Engineer: What surface of the target does the binder cover?

Analyst: A patch of strands and neighboring loops on a DUF3297 family protein from Herbaspirillum.

Engineer: The target sequence is: MNDTAQRPSFPDRLSVDPRSPHYVAAVFEFDVGIKLNGKEFNNVGEYCISEGWIKIPAGRALDRKGNPMMTKLKGQVEPFYR

The starting binder is a nanobody: QVQLQESGGGLVQAGGSLRLSCAASGSISNIIFEGWYRQAPGKQRELLASIFDDGSPEYADSVKDRFTISRDNAKNTVYLQINSLKPEDTAVYYCNSLSLTEDGYVVDYWGQGTQVTVSS

In silico complex, binder last:
Amino acid sequence: MNDTAQRPSFPDRLSVDPRSPHYVAAVFEFDVGIKLNGKEFNNVGEYCISEGWIKIPAGRALDRKGNPMMTKLKGQVEPFYR
Amino acid sequence: QVQLQESGGGLVQAGGSLRLSCAASGSISNIIFEGWYRQAPGKQRELLASIFDDGSPEYADSVKDRFTISRDNAKNTVYLQINSLKPEDTAVYYCNSLSLTEDGYVVDYWGQGTQVTVSS
Repeated sequence: MNDTAQRPSFPDRLSVDPRSPHYVAAVFEFDVGIKLNGKEFNNVGEYCISEGWIKIPAGRALDRKGNPMMTKLKGQVEPFYR
Repeated sequence: QVQLQESGGGLVQAGGSLRLSCAASGSISNIIFEGWYRQAPGKQRELLASIFDDGSPEYADSVKDRFTISRDNAKNTVYLQINSLKPEDTAVYYCNSLSLTEDGYVVDYWGQGTQVTVSS
């Protein structure tokens, strides 16, 4: 049986938050990397290819609820499996 | 390390204008994002304007008609022109930059803030 089909195609939009409608559990069974404009970013919380952005924590800054403040960075998004 | 220093705040009458400056020094070559935020007492810090790696700006809807972000690369300074000021614009204004490490992590830098107070 050929296991090459077990890695799903990347969705247009993907969130690491299991509560998000953009969470896709099957993708996270694998080690996911994200590039923006050819540069790899760690700790990406969400991306959208068609809209051309990633959301990342703004370092250590927190909002009023204690969650990381998220910053949107614009560019060409390229998800990949390691 | 990056150091950010805001200036240009102060007391201004409603309808007035200020130009805020954010001078960056230190290891500035890895900056990938610069932004202006504000925070009024008891409220969340809000993003007002951003300038991205390619020089493109983005604005919060609440300020896009009145605020303009710009960058002078020769001075390593980002400006926020704030026009038609209203009492509800009273806040501490912060500049922010994000740098990308070689390992792919983002490090944030913040200025100490500059107070803007708009009197009626």

Analyst: Numbering runs sequentially along each chain, without an antibody scheme. Every interface here is modelled, and every effect on binding is predicted rather than measured. Each variant is built on the best design so far and compared with it.

Engineer: What does Asp108Ser do, in the binder's CDR3 loop?

Analyst: It is disfavored by the calculation. It removes a negative charge, but neither it nor the starting design has a reliable placement on the target, so contacts cannot explain the result.

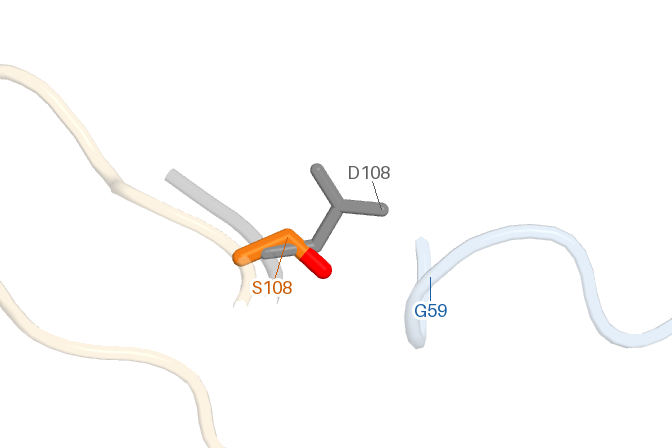
Asp108Ser near target Gly59, with the old binder laid onto the new pose, the old side chain gray, the new one orange and target residues blue. Each close-up shows one of several predicted models, with close polar atoms joined by dashes; some don't hold up in repeat predictions, and the text doesn't count them.

Engineer: And Leu100His/Gly104Lys, in the same loop?

Analyst: The calculation disfavors the pair. A hydrophobic side chain becomes polar and a flexible glycine becomes long and charged. The binding geometry remains uncertain, and the two effects cannot be separated.

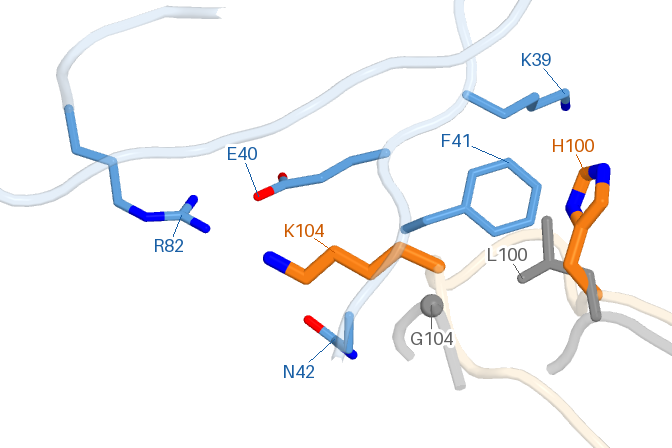
Leu100His/Gly104Lys with target Lys39, Glu40, Phe41, Asn42 and Arg82.

Engineer: What about Asp108Leu?

Analyst: That is disfavored too. Leucine offers a branched hydrocarbon in place of the acid, but there is still no dependable pose to interpret.

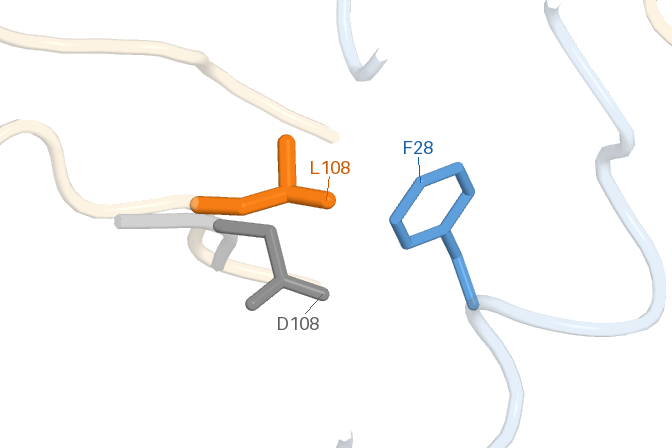
Asp108Leu near target Phe28, with the old binder laid onto the new pose.

Engineer: And Asp108Asn?

Analyst: Also disfavored, so the starting design stands. Asparagine keeps aspartate's shape without its charge. Together with serine and leucine, it suggests that the charge matters here, although the placement stays unresolved.

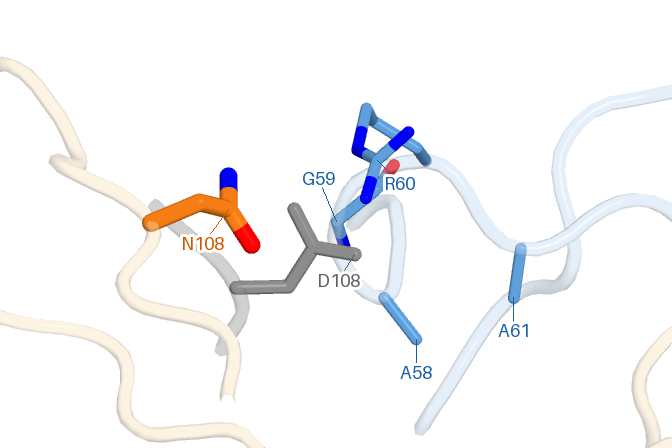
Asp108Asn with target Ala58, Gly59, Arg60 and Ala61.

Engineer: How does Phe52Leu/Tyr105Asp fare, in CDR2 and CDR3?

Analyst: It is favored by the calculation and becomes the best design so far. A credible pose emerges, with binder Leu52 resting against target Lys74 and binder Asp105 hydrogen bonding to target Asn42. Smaller side chains may fit where the aromatic rings did not, but neither edit can take the credit alone.

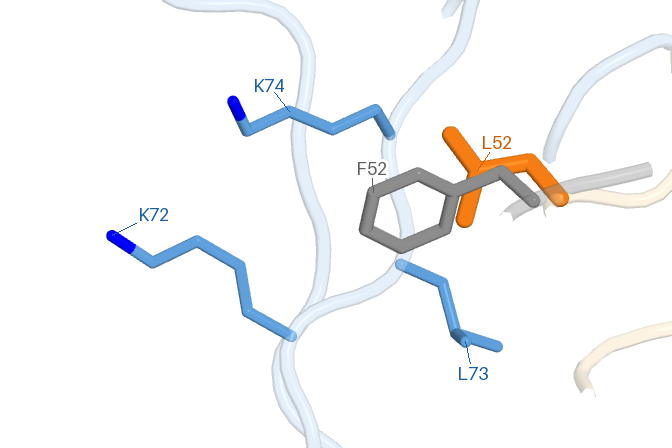
Phe52Leu with target Lys72, Leu73 and Lys74.

Engineer: From there, what about Gly104Thr/Asp105Glu?

Analyst: The calculation disfavors it. Binder Gly104 and Asp105 both hydrogen bond to target Asn42, the glycine backbone to backbone, and after the edits the pose is uncertain. A branched residue or a longer acid may upset that close approach.

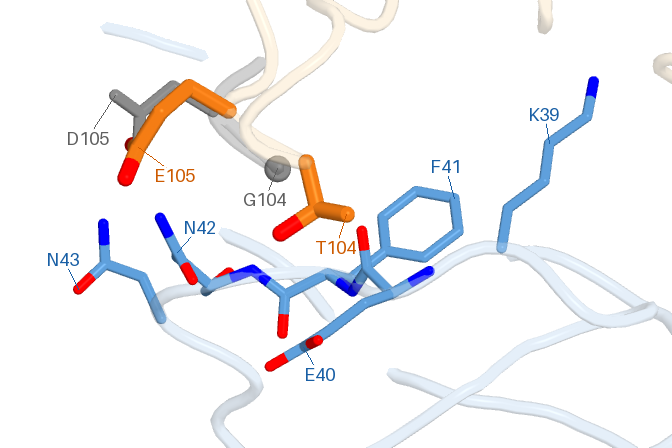
Gly104Thr/Asp105Glu laid onto the earlier pose, beside target Lys39 through Asn43.

Engineer: And Leu100Ala/Asp103Asn, also in CDR3?

Analyst: This variant is disfavored. Beforehand, binder Leu100 lies against target Lys39 and Phe41, and binder Asp103 makes a backbone hydrogen bond to target Asn42. Afterward there is no trustworthy placement. Alanine may be too short to cover the aromatic ring, though the lost charge could also contribute.

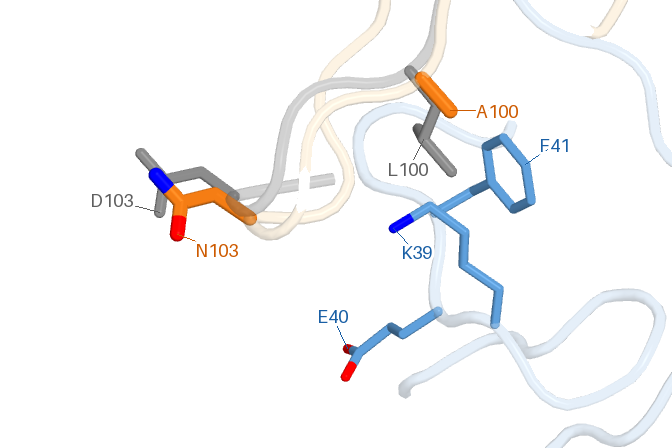
Leu100Ala/Asp103Asn with target Lys39, Glu40 and Phe41.

Engineer: What happens with Phe33Lys/Glu58Lys, in CDR1 and CDR2?

Analyst: It is strongly disfavored. Binder Phe33 covers target Thr71 and Leu73, while binder Glu58 forms a salt bridge with target Lys74. With the lysines, the model no longer settles on a pose. Plausibly, one puts charge on a nonpolar patch and the other turns attraction into repulsion.

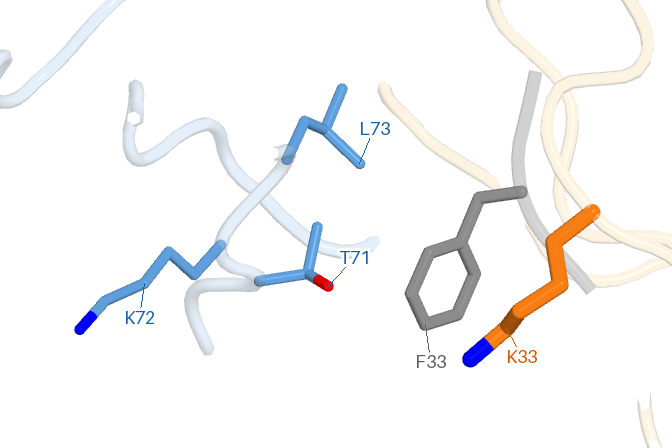
Phe33Lys with target Thr71, Lys72 and Leu73.

Engineer: What about Gly104Ser?

Analyst: The calculation favors it, and it is carried forward. Binder Ser104 keeps the backbone bond to target Asn42, adds a hydrogen bond to the backbone of target Glu40, and nestles against that residue and its neighbor Phe41. A small hydroxyl side chain seems to suit this loop, adding contact without crowding the backbones.

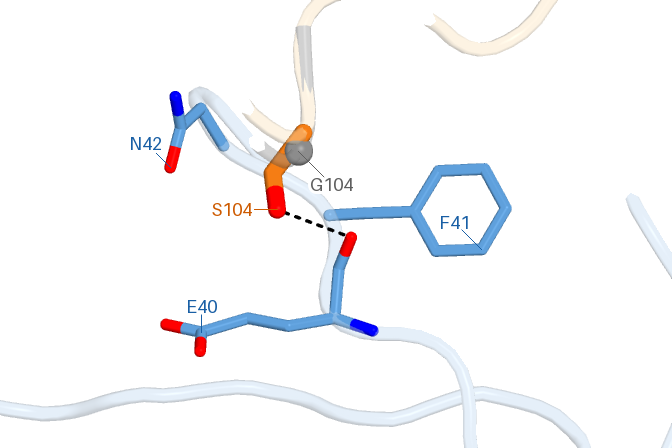
Gly104Ser with target Glu40, Phe41 and Asn42.

Engineer: And Glu58Asp?

Analyst: The calculation is essentially indifferent, so binder Glu58 stays. Either acid touches target Lys74 and forms the salt bridge, perhaps because the flexible lysine accommodates the shorter reach.

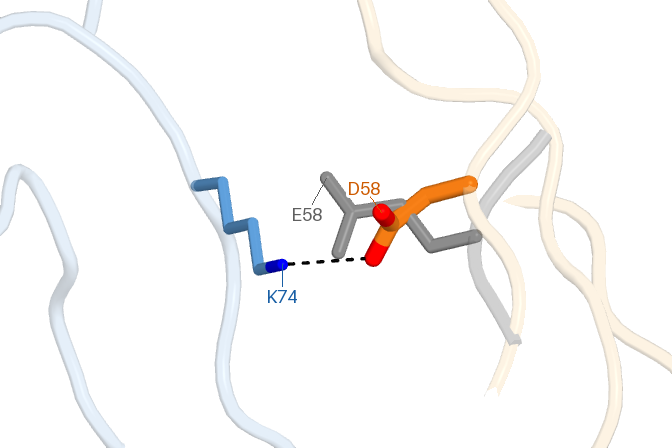
Glu58Asp with target Lys74.

Engineer: How does Phe33Tyr/Asp108Ala compare?

Analyst: It is disfavored. Binder Tyr33 retains the contacts with target Thr71 and Leu73. Binder Asp108 touches target Ala58 and Gly59 and holds target Arg60 through a salt bridge and a hydrogen bond to its backbone, whereas alanine keeps only the Ala58 contact. That loss is the likelier cause and fits the earlier edits at 108, though tyrosine's effect is not isolated.

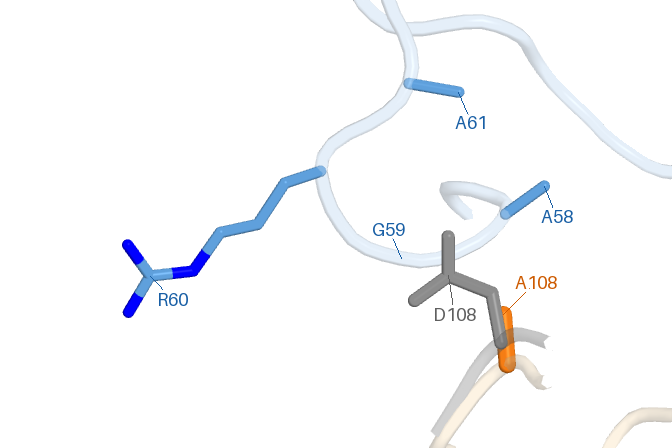
Asp108Ala with target Ala58, Gly59, Arg60 and Ala61.

Engineer: What about Leu98Thr/Ser104His, in CDR3?

Analyst: The calculation disfavors it heavily. Binder Leu98's contact with target Thr71 and binder Ser104's hydrogen bonds give way to an unresolved interface. Histidine may crowd the target loop, and threonine offers less nonpolar surface than leucine.

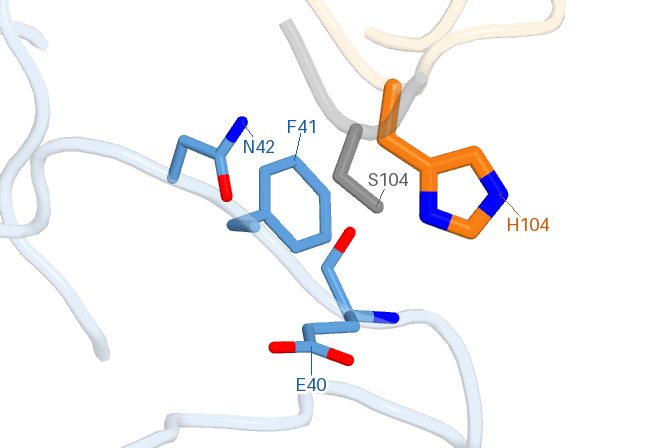
Ser104His laid onto the earlier pose, beside target Glu40, Phe41 and Asn42.

Engineer: And Leu98Ile/Leu100Thr?

Analyst: Strongly disfavored as well. The binder's leucines meet target Thr71, Lys39 and Phe41, but the variant cannot be placed reliably. Both replacements branch close to the backbone, so shape may matter alongside hydrophobicity.

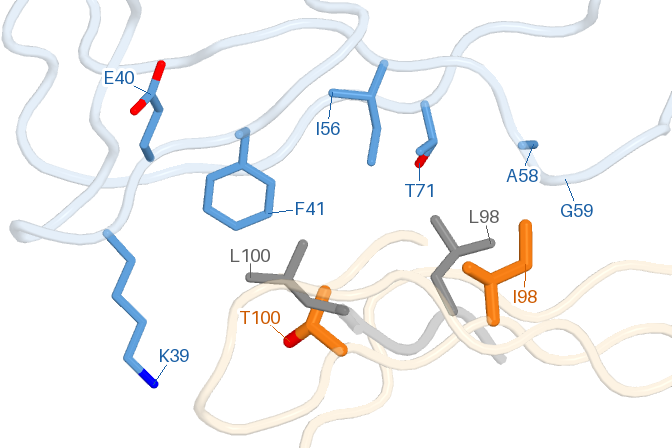
Leu98Ile/Leu100Thr with target residues including Lys39, Phe41, Ile56 and Thr71.

Engineer: What does Leu98Gly/Asp105Asn do?

Analyst: It is disfavored by a wide margin. The edited positions lose target Thr71 and Asn42, respectively, and find no lasting partners. The binder shifts, also separating its Ile32 from target Phe41, its Phe33 from target Leu73 and its Arg45 from target Met69. Binder Leu98 may help seat the whole interface, but each of these variants replacing it carries a second edit.

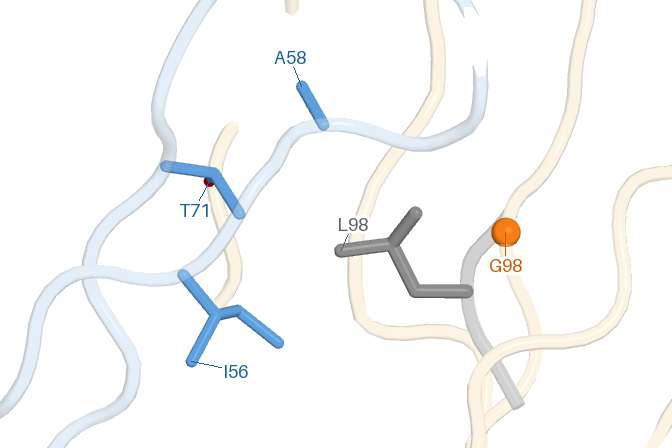
Leu98Gly with target Ile56, Ala58 and Thr71.

Engineer: And Glu34Thr/Leu52Met, in CDR1 and CDR2?

Analyst: This pair is favored, giving a new best design so far. Binder Met52 lies against target Leu73, whereas leucine meets target Lys74. Binder position 34 has no consistent target contact before or after. Binder framework residues Tyr37 and Arg45 lose touch with target Met69, as does binder Trp110 with target Ala61. Flexible methionine may fit the nonpolar patch better, or removing the acid may help indirectly, but the contacts do not clearly explain the gain.

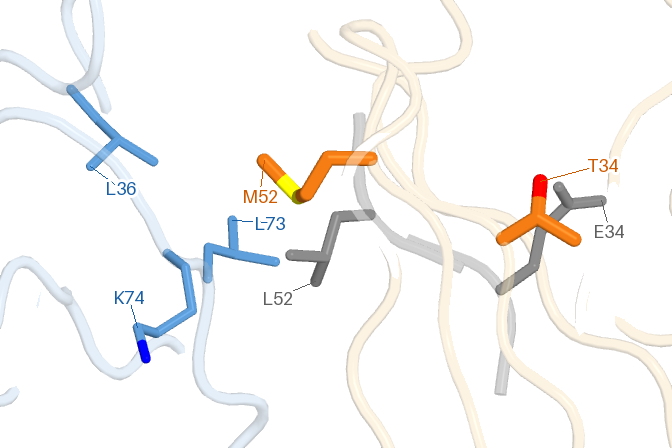
Glu34Thr/Leu52Met with target Leu36, Leu73 and Lys74.

Engineer: What about Glu58Trp?

Analyst: The calculation sharply disfavors it. Binder Glu58 sits against target Lys74, and with tryptophan the pose becomes doubtful. Since aspartate is tolerated here, the likely problem is added bulk, lost negative charge or both.

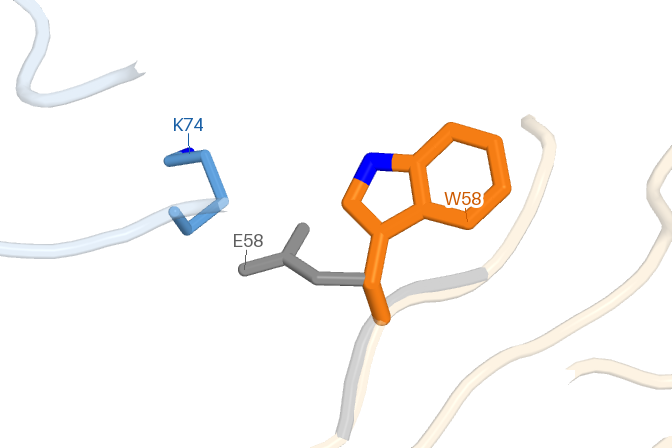
Glu58Trp laid onto the earlier pose, beside target Lys74.

Engineer: And Phe33Ile/Asp53Gly, in CDR1 and CDR2?

Analyst: That variant is disfavored. Binder Ile33 keeps target Leu73 but loses Thr71, and glycine removes binder Asp53's salt bridge to target Lys39. Binder Leu98 also leaves Thr71. New contacts from binder Tyr37, Gln44 and Met52 to target Met69, Asp63 and Lys74, respectively, apparently do not compensate.

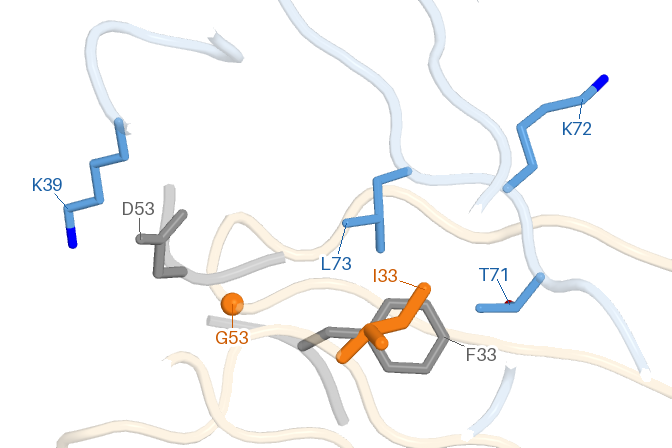
Phe33Ile/Asp53Gly with target Lys39, Thr71, Lys72 and Leu73.

Engineer: Which design is best overall?

Analyst: The one carrying Glu34Thr/Phe52Met/Gly104Ser/Tyr105Asp relative to the start. It is strongly favored over the starting design, and its interface is predicted with confidence.

Its sequence is: QVQLQESGGGLVQAGGSLRLSCAASGSISNIIFTGWYRQAPGKQRELLASIMDDGSPEYADSVKDRFTISRDNAKNTVYLQINSLKPEDTAVYYCNSLSLTEDSDVVDYWGQGTQVTVSS

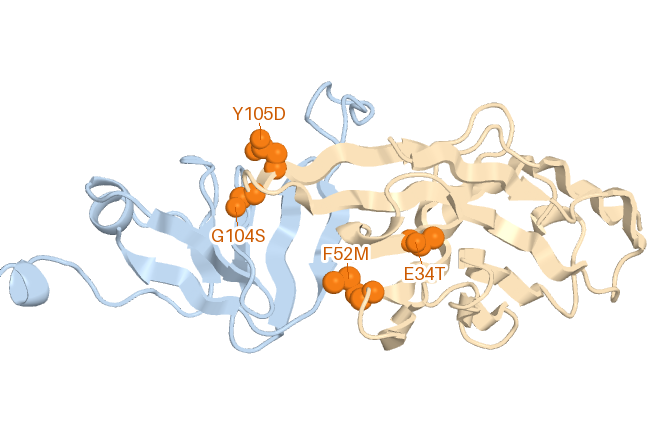
The final complex, with the target pale blue, the binder pale orange and side chains that differ from the start as orange spheres.

Engineer: So what does this target want from a binder?

Analyst: The predictions favor nonpolar cover for two patches. Binder Phe33, Met52 and Leu98 cover the target strand at Thr71 and Leu73. Binder Ile32, Leu100 and Val106 surround target Phe41, with the valine also reaching target Ile56.

They also favor hydrogen bonds from binder Asp103, Ser104 and Asp105 to target Asn42, with small, polar serine at 104 the one gain traced to a single edit. Around these, acids suit the target's basic residues: binder Asp53 pairs with target Lys39, and either acid at binder 58 suits target Lys74. Aspartate is preferred at binder 108 too, although the final model shows it touching only target Ala58, without the Arg60 salt bridge.

The calculation advises against neutral replacements at binder 108 and tryptophan at 58. With less certainty, because the edits come in pairs, it also disfavors lysine at 33 or 58, side chains larger than serine at 104, and replacing the leucines at 98 and 100.